Tuning a nanobody against a DUF2170 family protein

The target was a DUF2170 family protein. Its binding site was mostly helical, with a hydrophobic patch beside a stretch rich in aspartate and glutamate, and a few loop residues nearby.

Target sequence: MDAVLQQRISEAGQRLAGQLGAFDVARIPGEVVVFKVEITGREELPIFITQADSQILCICYLWTESDIAPSRRTALLEAMLDLNIAIPLSSFGRIGDKYLIYGALACEAGADDLAQDLLALSDNAVDALEAMAEYLH

Starting nanobody: QVQLVESGGGLVQPGRSLRLSCAASGYIGDFLRLAWYRQAPGKQRELVASIFRNGNTKYADSVKGRFTISRDNGKNTVYLQMNSLKPEDTAVYYCNVSRNYYWGQGTQVTVSS

Here is the predicted structure of the unmutated complex.
Amino acid sequence: MDAVLQQRISEAGQRLAGQLGAFDVARIPGEVVVFKVEITGREELPIFITQADSQILCICYLWTESDIAPSRRTALLEAMLDLNIAIPLSSFGRIGDKYLIYGALACEAGADDLAQDLLALSDNAVDALEAMAEYLH
Amino acid sequence: QVQLVESGGGLVQPGRSLRLSCAASGYIGDFLRLAWYRQAPGKQRELVASIFRNGNTKYADSVKGRFTISRDNGKNTVYLQMNSLKPEDTAVYYCNVSRNYYWGQGTQVTVSS
């Protein structure tokens, strides 16, 4: 299952040539299967891809609790909830103190579906950092 | 699903102004980025202007100082004010939401004496 998912991620990167920079895909050691995807030109926004029983989850971390201006925290949280309806293929979330944007796919998703979600995720992450900068230190 | 309808295109003389409008079916305040693109005959579609949810704007070098992107959340509309029009601005102008995902049908702008 690891080799199949890694191959689909690499194929997705090849299909995105001309739209995104090259993918550098590496498996992170551990019990849970996690791949780190670095995109040339967007190395500050790596994507982490994991597969659980029910889905493939693609995650891009954006900021932490300590990055948020305390006086603007409520406004930021409400904005993220509102934006979840409108952003195509991606949604905001939080794990612990880390805020992120993510996409979820069926476990059987192929390279075309993965490419579509990864393009949206990377573009949405860049746009989120620009659009939400006023809430951060 | 977002539907976008452009209006305000037409034929104008060089040096004149036009204002393009884009009406959206979804609330525009919920989008990270709104934009205008244009495509001249035989050329690739190019970004003209973008506006982010926080009000920040970006412009192509060829239109800086002449064009202004804006939005009115109350009217659910994105605008492109085009001043000092040049023949090189002749193109079909497209309203866009979320980069590659939602496009209008386009409105023709022709700048000719």

Every structure and binding outcome here was computed, and none was measured. Numbering is sequential along each chain, with no antibody scheme, and residues belong to the binder unless marked as the target's.

In the starting model, L32 in CDR1 lay against target L83, I87, D127 and A128. CDR2 gathered around target E130 and A131, while R99 in CDR3 formed salt bridges with target D123 and D127. Each variant was built on the best design so far, the incumbent, and compared with it.

As for N54G+N56G+Y101N, the nanobody ended up with worse predicted binding. N54 and N56 had hydrogen-bonded to target E130, and Y101 had covered target P88, L89 and A120. Glycine has no side chain to make such bonds, and asparagine cannot replace an aromatic face. The variant had no reliable pose, so these explanations are inferences from the old contacts.

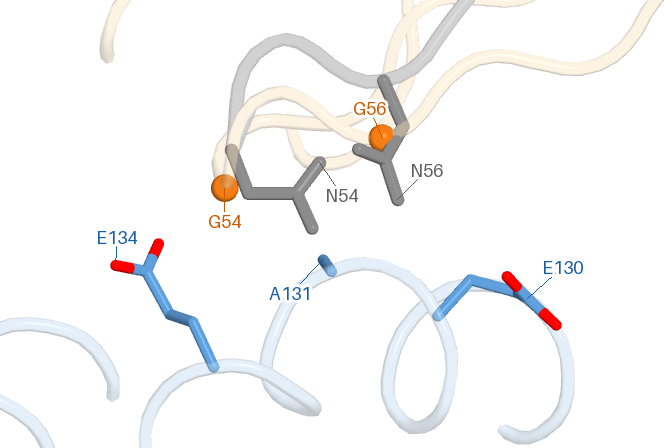
N54G+N56G near target E130, A131 and E134, with old side chains gray, new ones orange and target residues blue. Throughout, dashed lines are the polar contacts of just the one model drawn; the discussion ignores those that don't recur across predictions.

Predicted affinity for the F31Y+N56F+N100H variant went down. F31 had rested on target A86, and N100 had only grazed target L119 and D123. Phenylalanine could not keep the N56 hydrogen bond to target E130, a plausible cost, though the new contacts were uncertain.

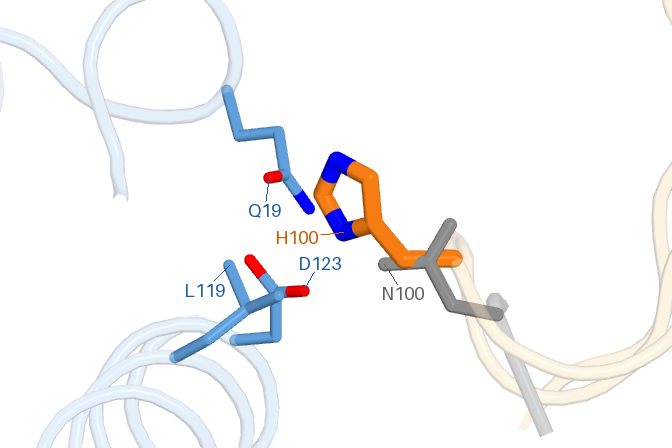
N100H beside target Q19, L119 and D123.

Against the incumbent, the R53N+R99P variant lost heavily on predicted affinity. R53 had leaned on target L83, and R99 had paired with the target's aspartates. Proline removes that charge and restricts the backbone, which may explain why no convincing complex emerged.

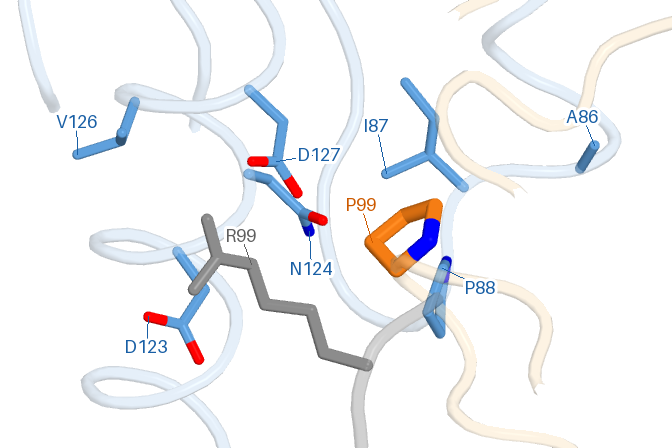
R99P overlaid on the earlier pose, near target P88, D123 and D127.

The D30E+N54I variant showed greatly reduced binding in the prediction, with no dependable placement. D30 had sat near the like-charged target D82, and glutamate kept that charge. Isoleucine probably cost the hydrogen bond from N54 to the backbone of target E130.

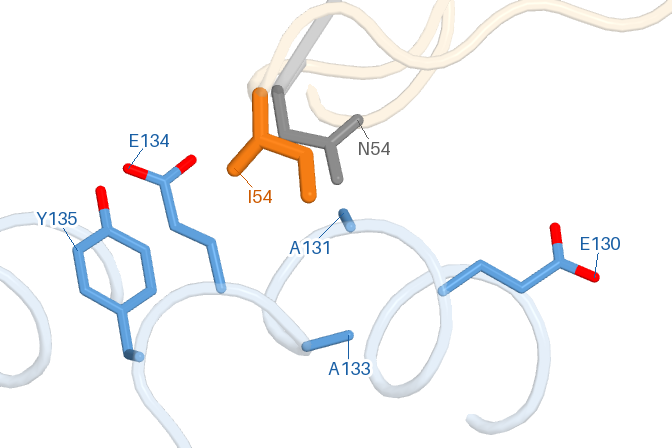
N54I beside target E130, A131 and E134.

With R33Y+F52N+N54M in place, modelled binding was weaker than for the incumbent. R33 had touched target D127, and F52 had spread across target D127, E130 and A131. The pose was unresolved, but losing the F52 ring or the N54 hydrogen bond could account for the drop.

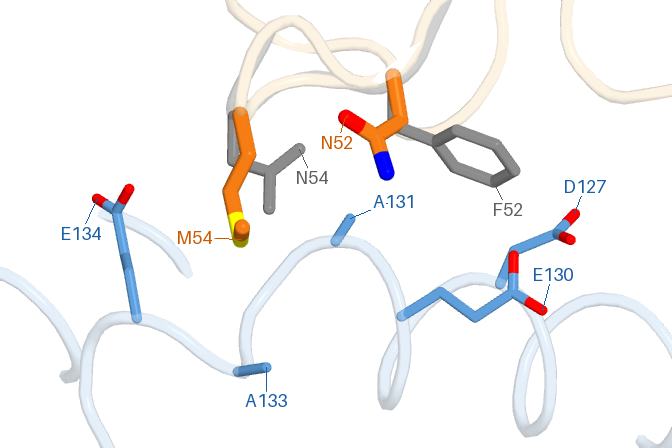
N54M and F52N near target D127, E130 and A131.

Next came R33Y+N100S, which enhanced predicted binding and became the incumbent. Y33 lay on target D127 as the arginine had, and S100 brushed target L119 and D123 as lightly as the asparagine. R99 even lost its salt bridge to target D123, so the contacts did not explain the gain.

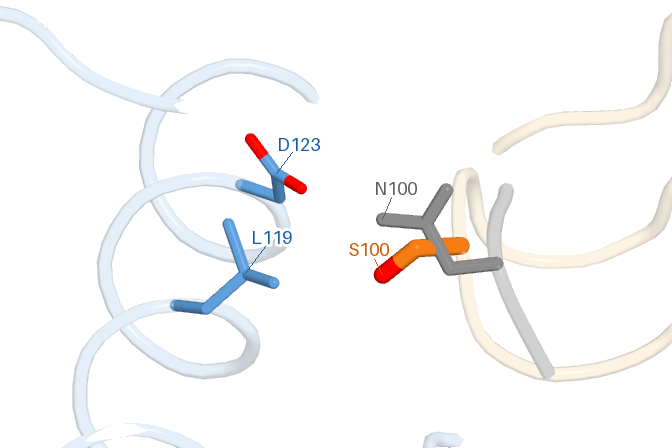
N100S beside target L119 and D123.

As for N54F+S98G, predicted binding ended up far worse. N54 had still been bonded to the backbone of target E130, and S98 had contacted target P88. Phenylalanine cannot donate that bond and glycine may have loosened CDR3, though there was no trustworthy pose to check.

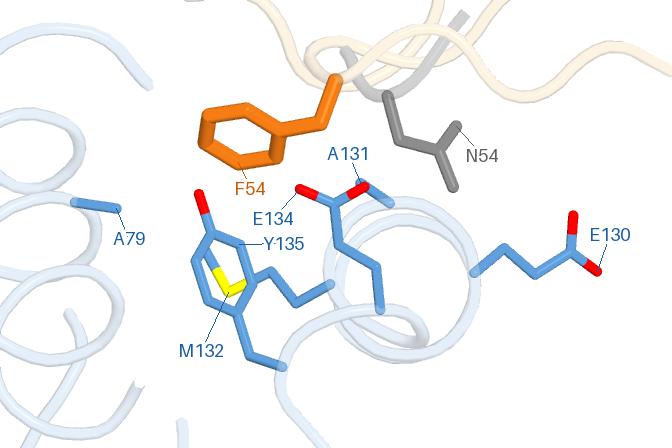
N54F near target E130, A131 and Y135.

Predicted affinity for the L32W+N56I variant fell sharply. It put a much larger ring where leucine had met target L83, I87, D127 and A128, and removed the amide that bonded to target E130. The model could not settle on a pose, perhaps because the surrounding residues did not accommodate these changes.

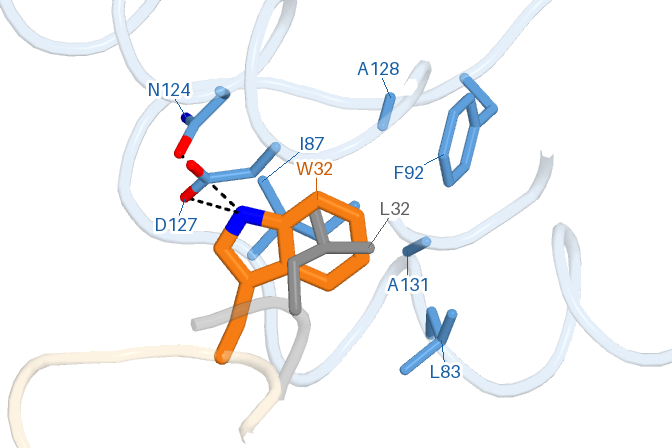
L32W among target L83, I87, N124 and D127.

Against the incumbent, R53S+Y101R lost by a wide margin on predicted affinity. R53 had contacted target L83, and Y101 target P88 and L89. A short serine and a charged arginine seemed poor partners for those nonpolar residues, although their placement was uncertain.

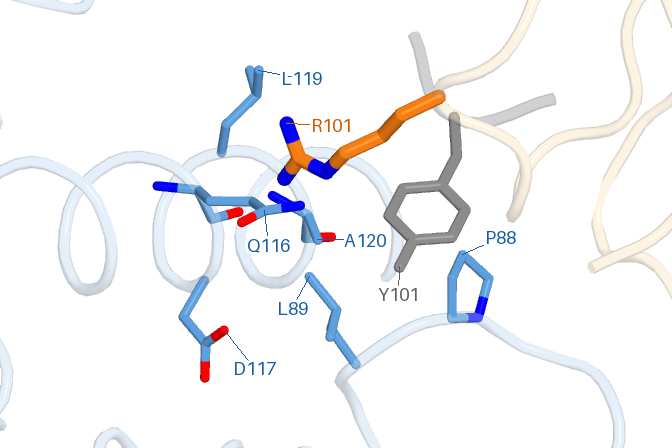
Y101R overlaid on the earlier pose, near target P88, L89 and L119.

The S98N+Y101R variant showed much poorer computed binding and no credible pose. Both replaced residues had rested on target P88. A second loss with Y101R cast suspicion on that arginine, but it was never tested alone.

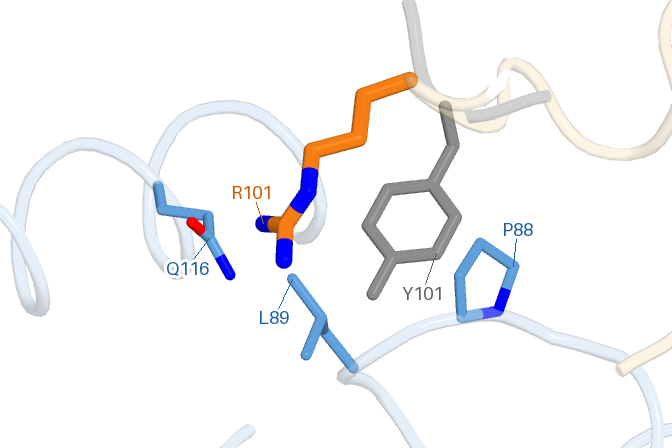
Y101R beside target P88, L89 and Q116.

With L32K+N54D+Y101L in place, predicted binding was far weaker. Judging from the incumbent, since the variant could not be placed reliably, lysine would bring a charge against target L83 and I87, aspartate would approach the acidic target E130, and leucine would offer target P88 and L89 less surface.

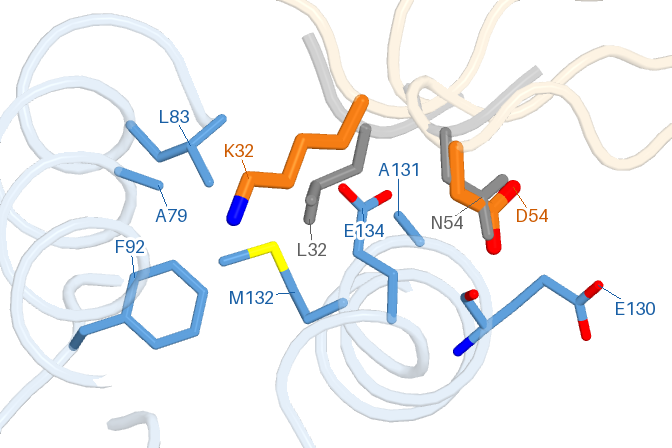
L32K and N54D overlaid on the earlier pose, near target L83, F92 and E130.

Then D30S+L32I+N56S was examined, and modelled binding was greatly diminished. D30 had only skimmed target D82, L83 and A86. Isoleucine's different branching may have fitted the hydrophobic patch badly, or S56 may have fallen short of target E130. No clear pose separated these possibilities.

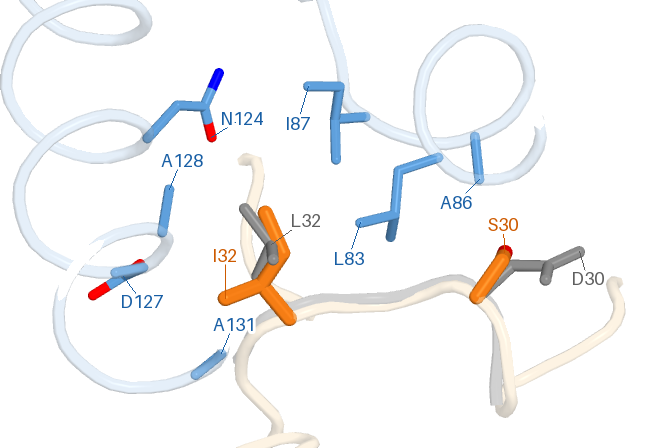
L32I and D30S overlaid on the earlier pose, near target L83, A86 and I87.

As for Y33V+F52K, the nanobody was predicted to bind far worse. Both rings had lain on target D127, with F52 extending to target E130 and A131. Lysine might seem suited to that acidic surface, but its charge apparently did not repay the lost packing, and the pose became doubtful.

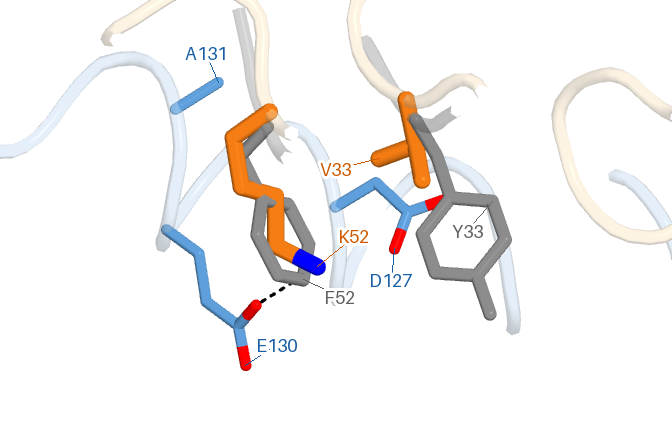
F52K and Y33V beside target D127, E130 and A131.

Predicted affinity for the L32W+R53S variant dropped steeply. L32 and R53 had both touched target L83, so enlarging one and shortening the other may have disrupted the fit there. The new contacts could not be assigned.

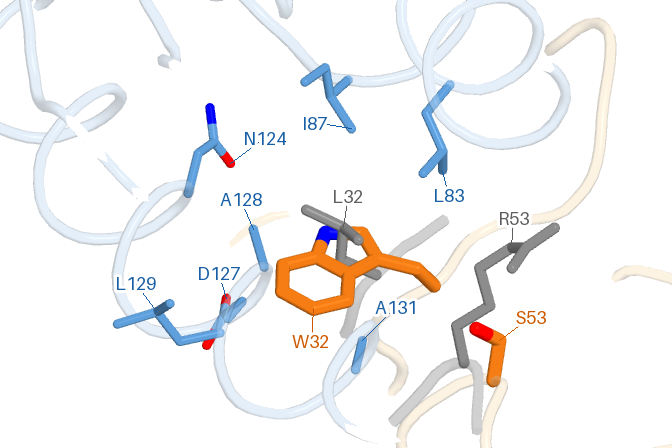
L32W+R53S overlaid on the earlier pose, near target L83, I87 and D127.

Against the incumbent, L32W+Y33R+N56I won on predicted affinity and was carried forward. W32 kept the leucine's contacts, added target A86, P88 and N124, and hydrogen-bonded to that asparagine. The restored R33 formed salt bridges with target D127 and E130, while I56 traded the bond to target E130 for packing against target Y135. The pose shifted too: S50 now bonded to target E130, R53 moved to target A86, and N54 left target E130 and A131 for target L83.

This variant differed from the unsuccessful L32W+N56I only at position 33, so arginine was decisive in this background. Its salt bridges plausibly anchored a pose with room for the tryptophan.

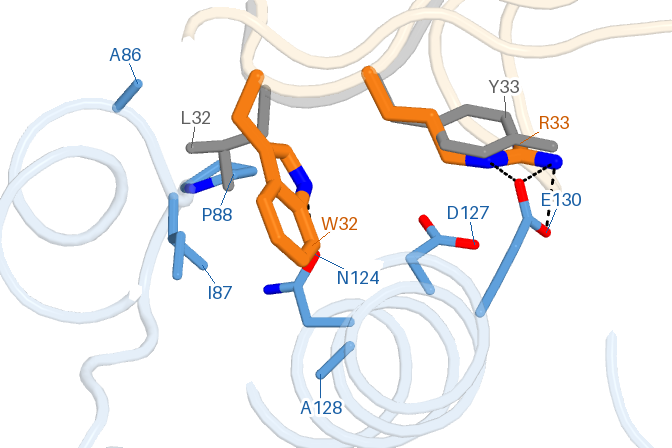
L32W and Y33R near target I87, N124, D127 and E130, with the old binder overlaid on the new pose.

The N54F+S98G variant, now built on this incumbent, showed improved predicted binding and replaced it. N54 had touched only target L83, whereas F54 covered target D82, L83 and A86. Position 98 grazed target D123 before and after, but S100 gained hydrogen bonds to target Q19 and R42, perhaps because glycine let the loop adjust. W32 exchanged packing on target A86 and N124 for target A131, and I56 left target Y135. The same pair had fared badly earlier. Probably the shift had given position 54 a largely nonpolar neighborhood, with no hydrogen bond to lose.

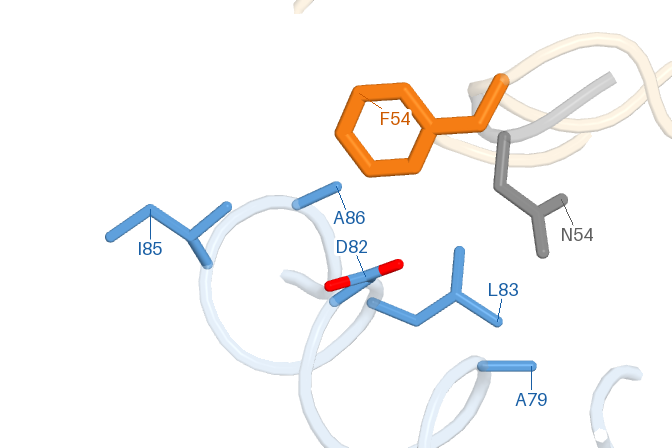
N54F beside target D82, L83 and A86.

With F54Y+R99Y in place, predicted binding was far weaker than for the incumbent. R99, although near the like-charged target R42, had lain along target D123 and V126 and formed salt bridges with target D127 and E130. Losing those bridges seemed the likelier cause, but without a reliable pose or a single substitution, the added hydroxyl at 54 could not be excluded.

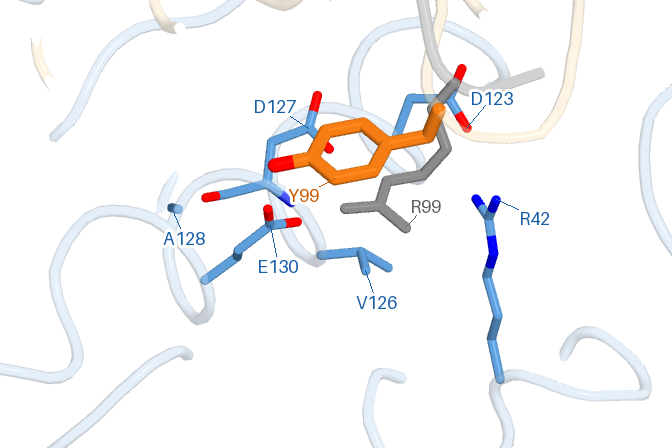
R99Y overlaid on the earlier pose, near target R42, D123, D127 and E130.

The best design overall was therefore L32W+N54F+N56I+S98G+N100S, with position 33 back at arginine. It had a confidently modelled interface and was predicted to bind far better than the start.

Final nanobody: QVQLVESGGGLVQPGRSLRLSCAASGYIGDFWRLAWYRQAPGKQRELVASIFRFGITKYADSVKGRFTISRDNGKNTVYLQMNSLKPEDTAVYYCNVGRSYYWGQGTQVTVSS

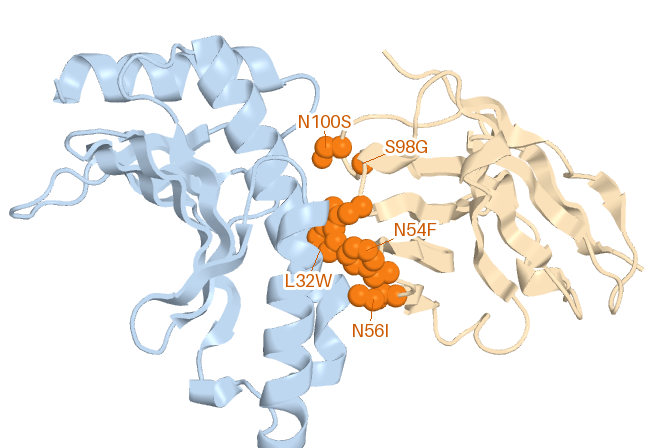
The final complex, with the target pale blue, the binder pale orange and side chains that differ from the start as orange spheres.

For this target, the predictions favored aromatic packing flanked by positive charge. Tryptophan at 32 covered target L83, I87 and P88 and bonded to target N124, phenylalanine at 54 covered target L83 and A86, and F52 lay across target D127, E130 and A131. R33 and R99 both paired with target D127 and E130, and K58 with target E134. Serines supplied hydrogen bonds, from position 50 to target E130 and from position 100 to target Q19, R42 and D123.

The predictions disfavored every variant that replaced F52, R53, R99 or Y101, or put lysine or isoleucine at 32, although none of those substitutions was tested alone. They also argued against adding bulk without regard to context: W32 was favored only alongside R33 and I56, and F54, together with G98, only after the pose had shifted.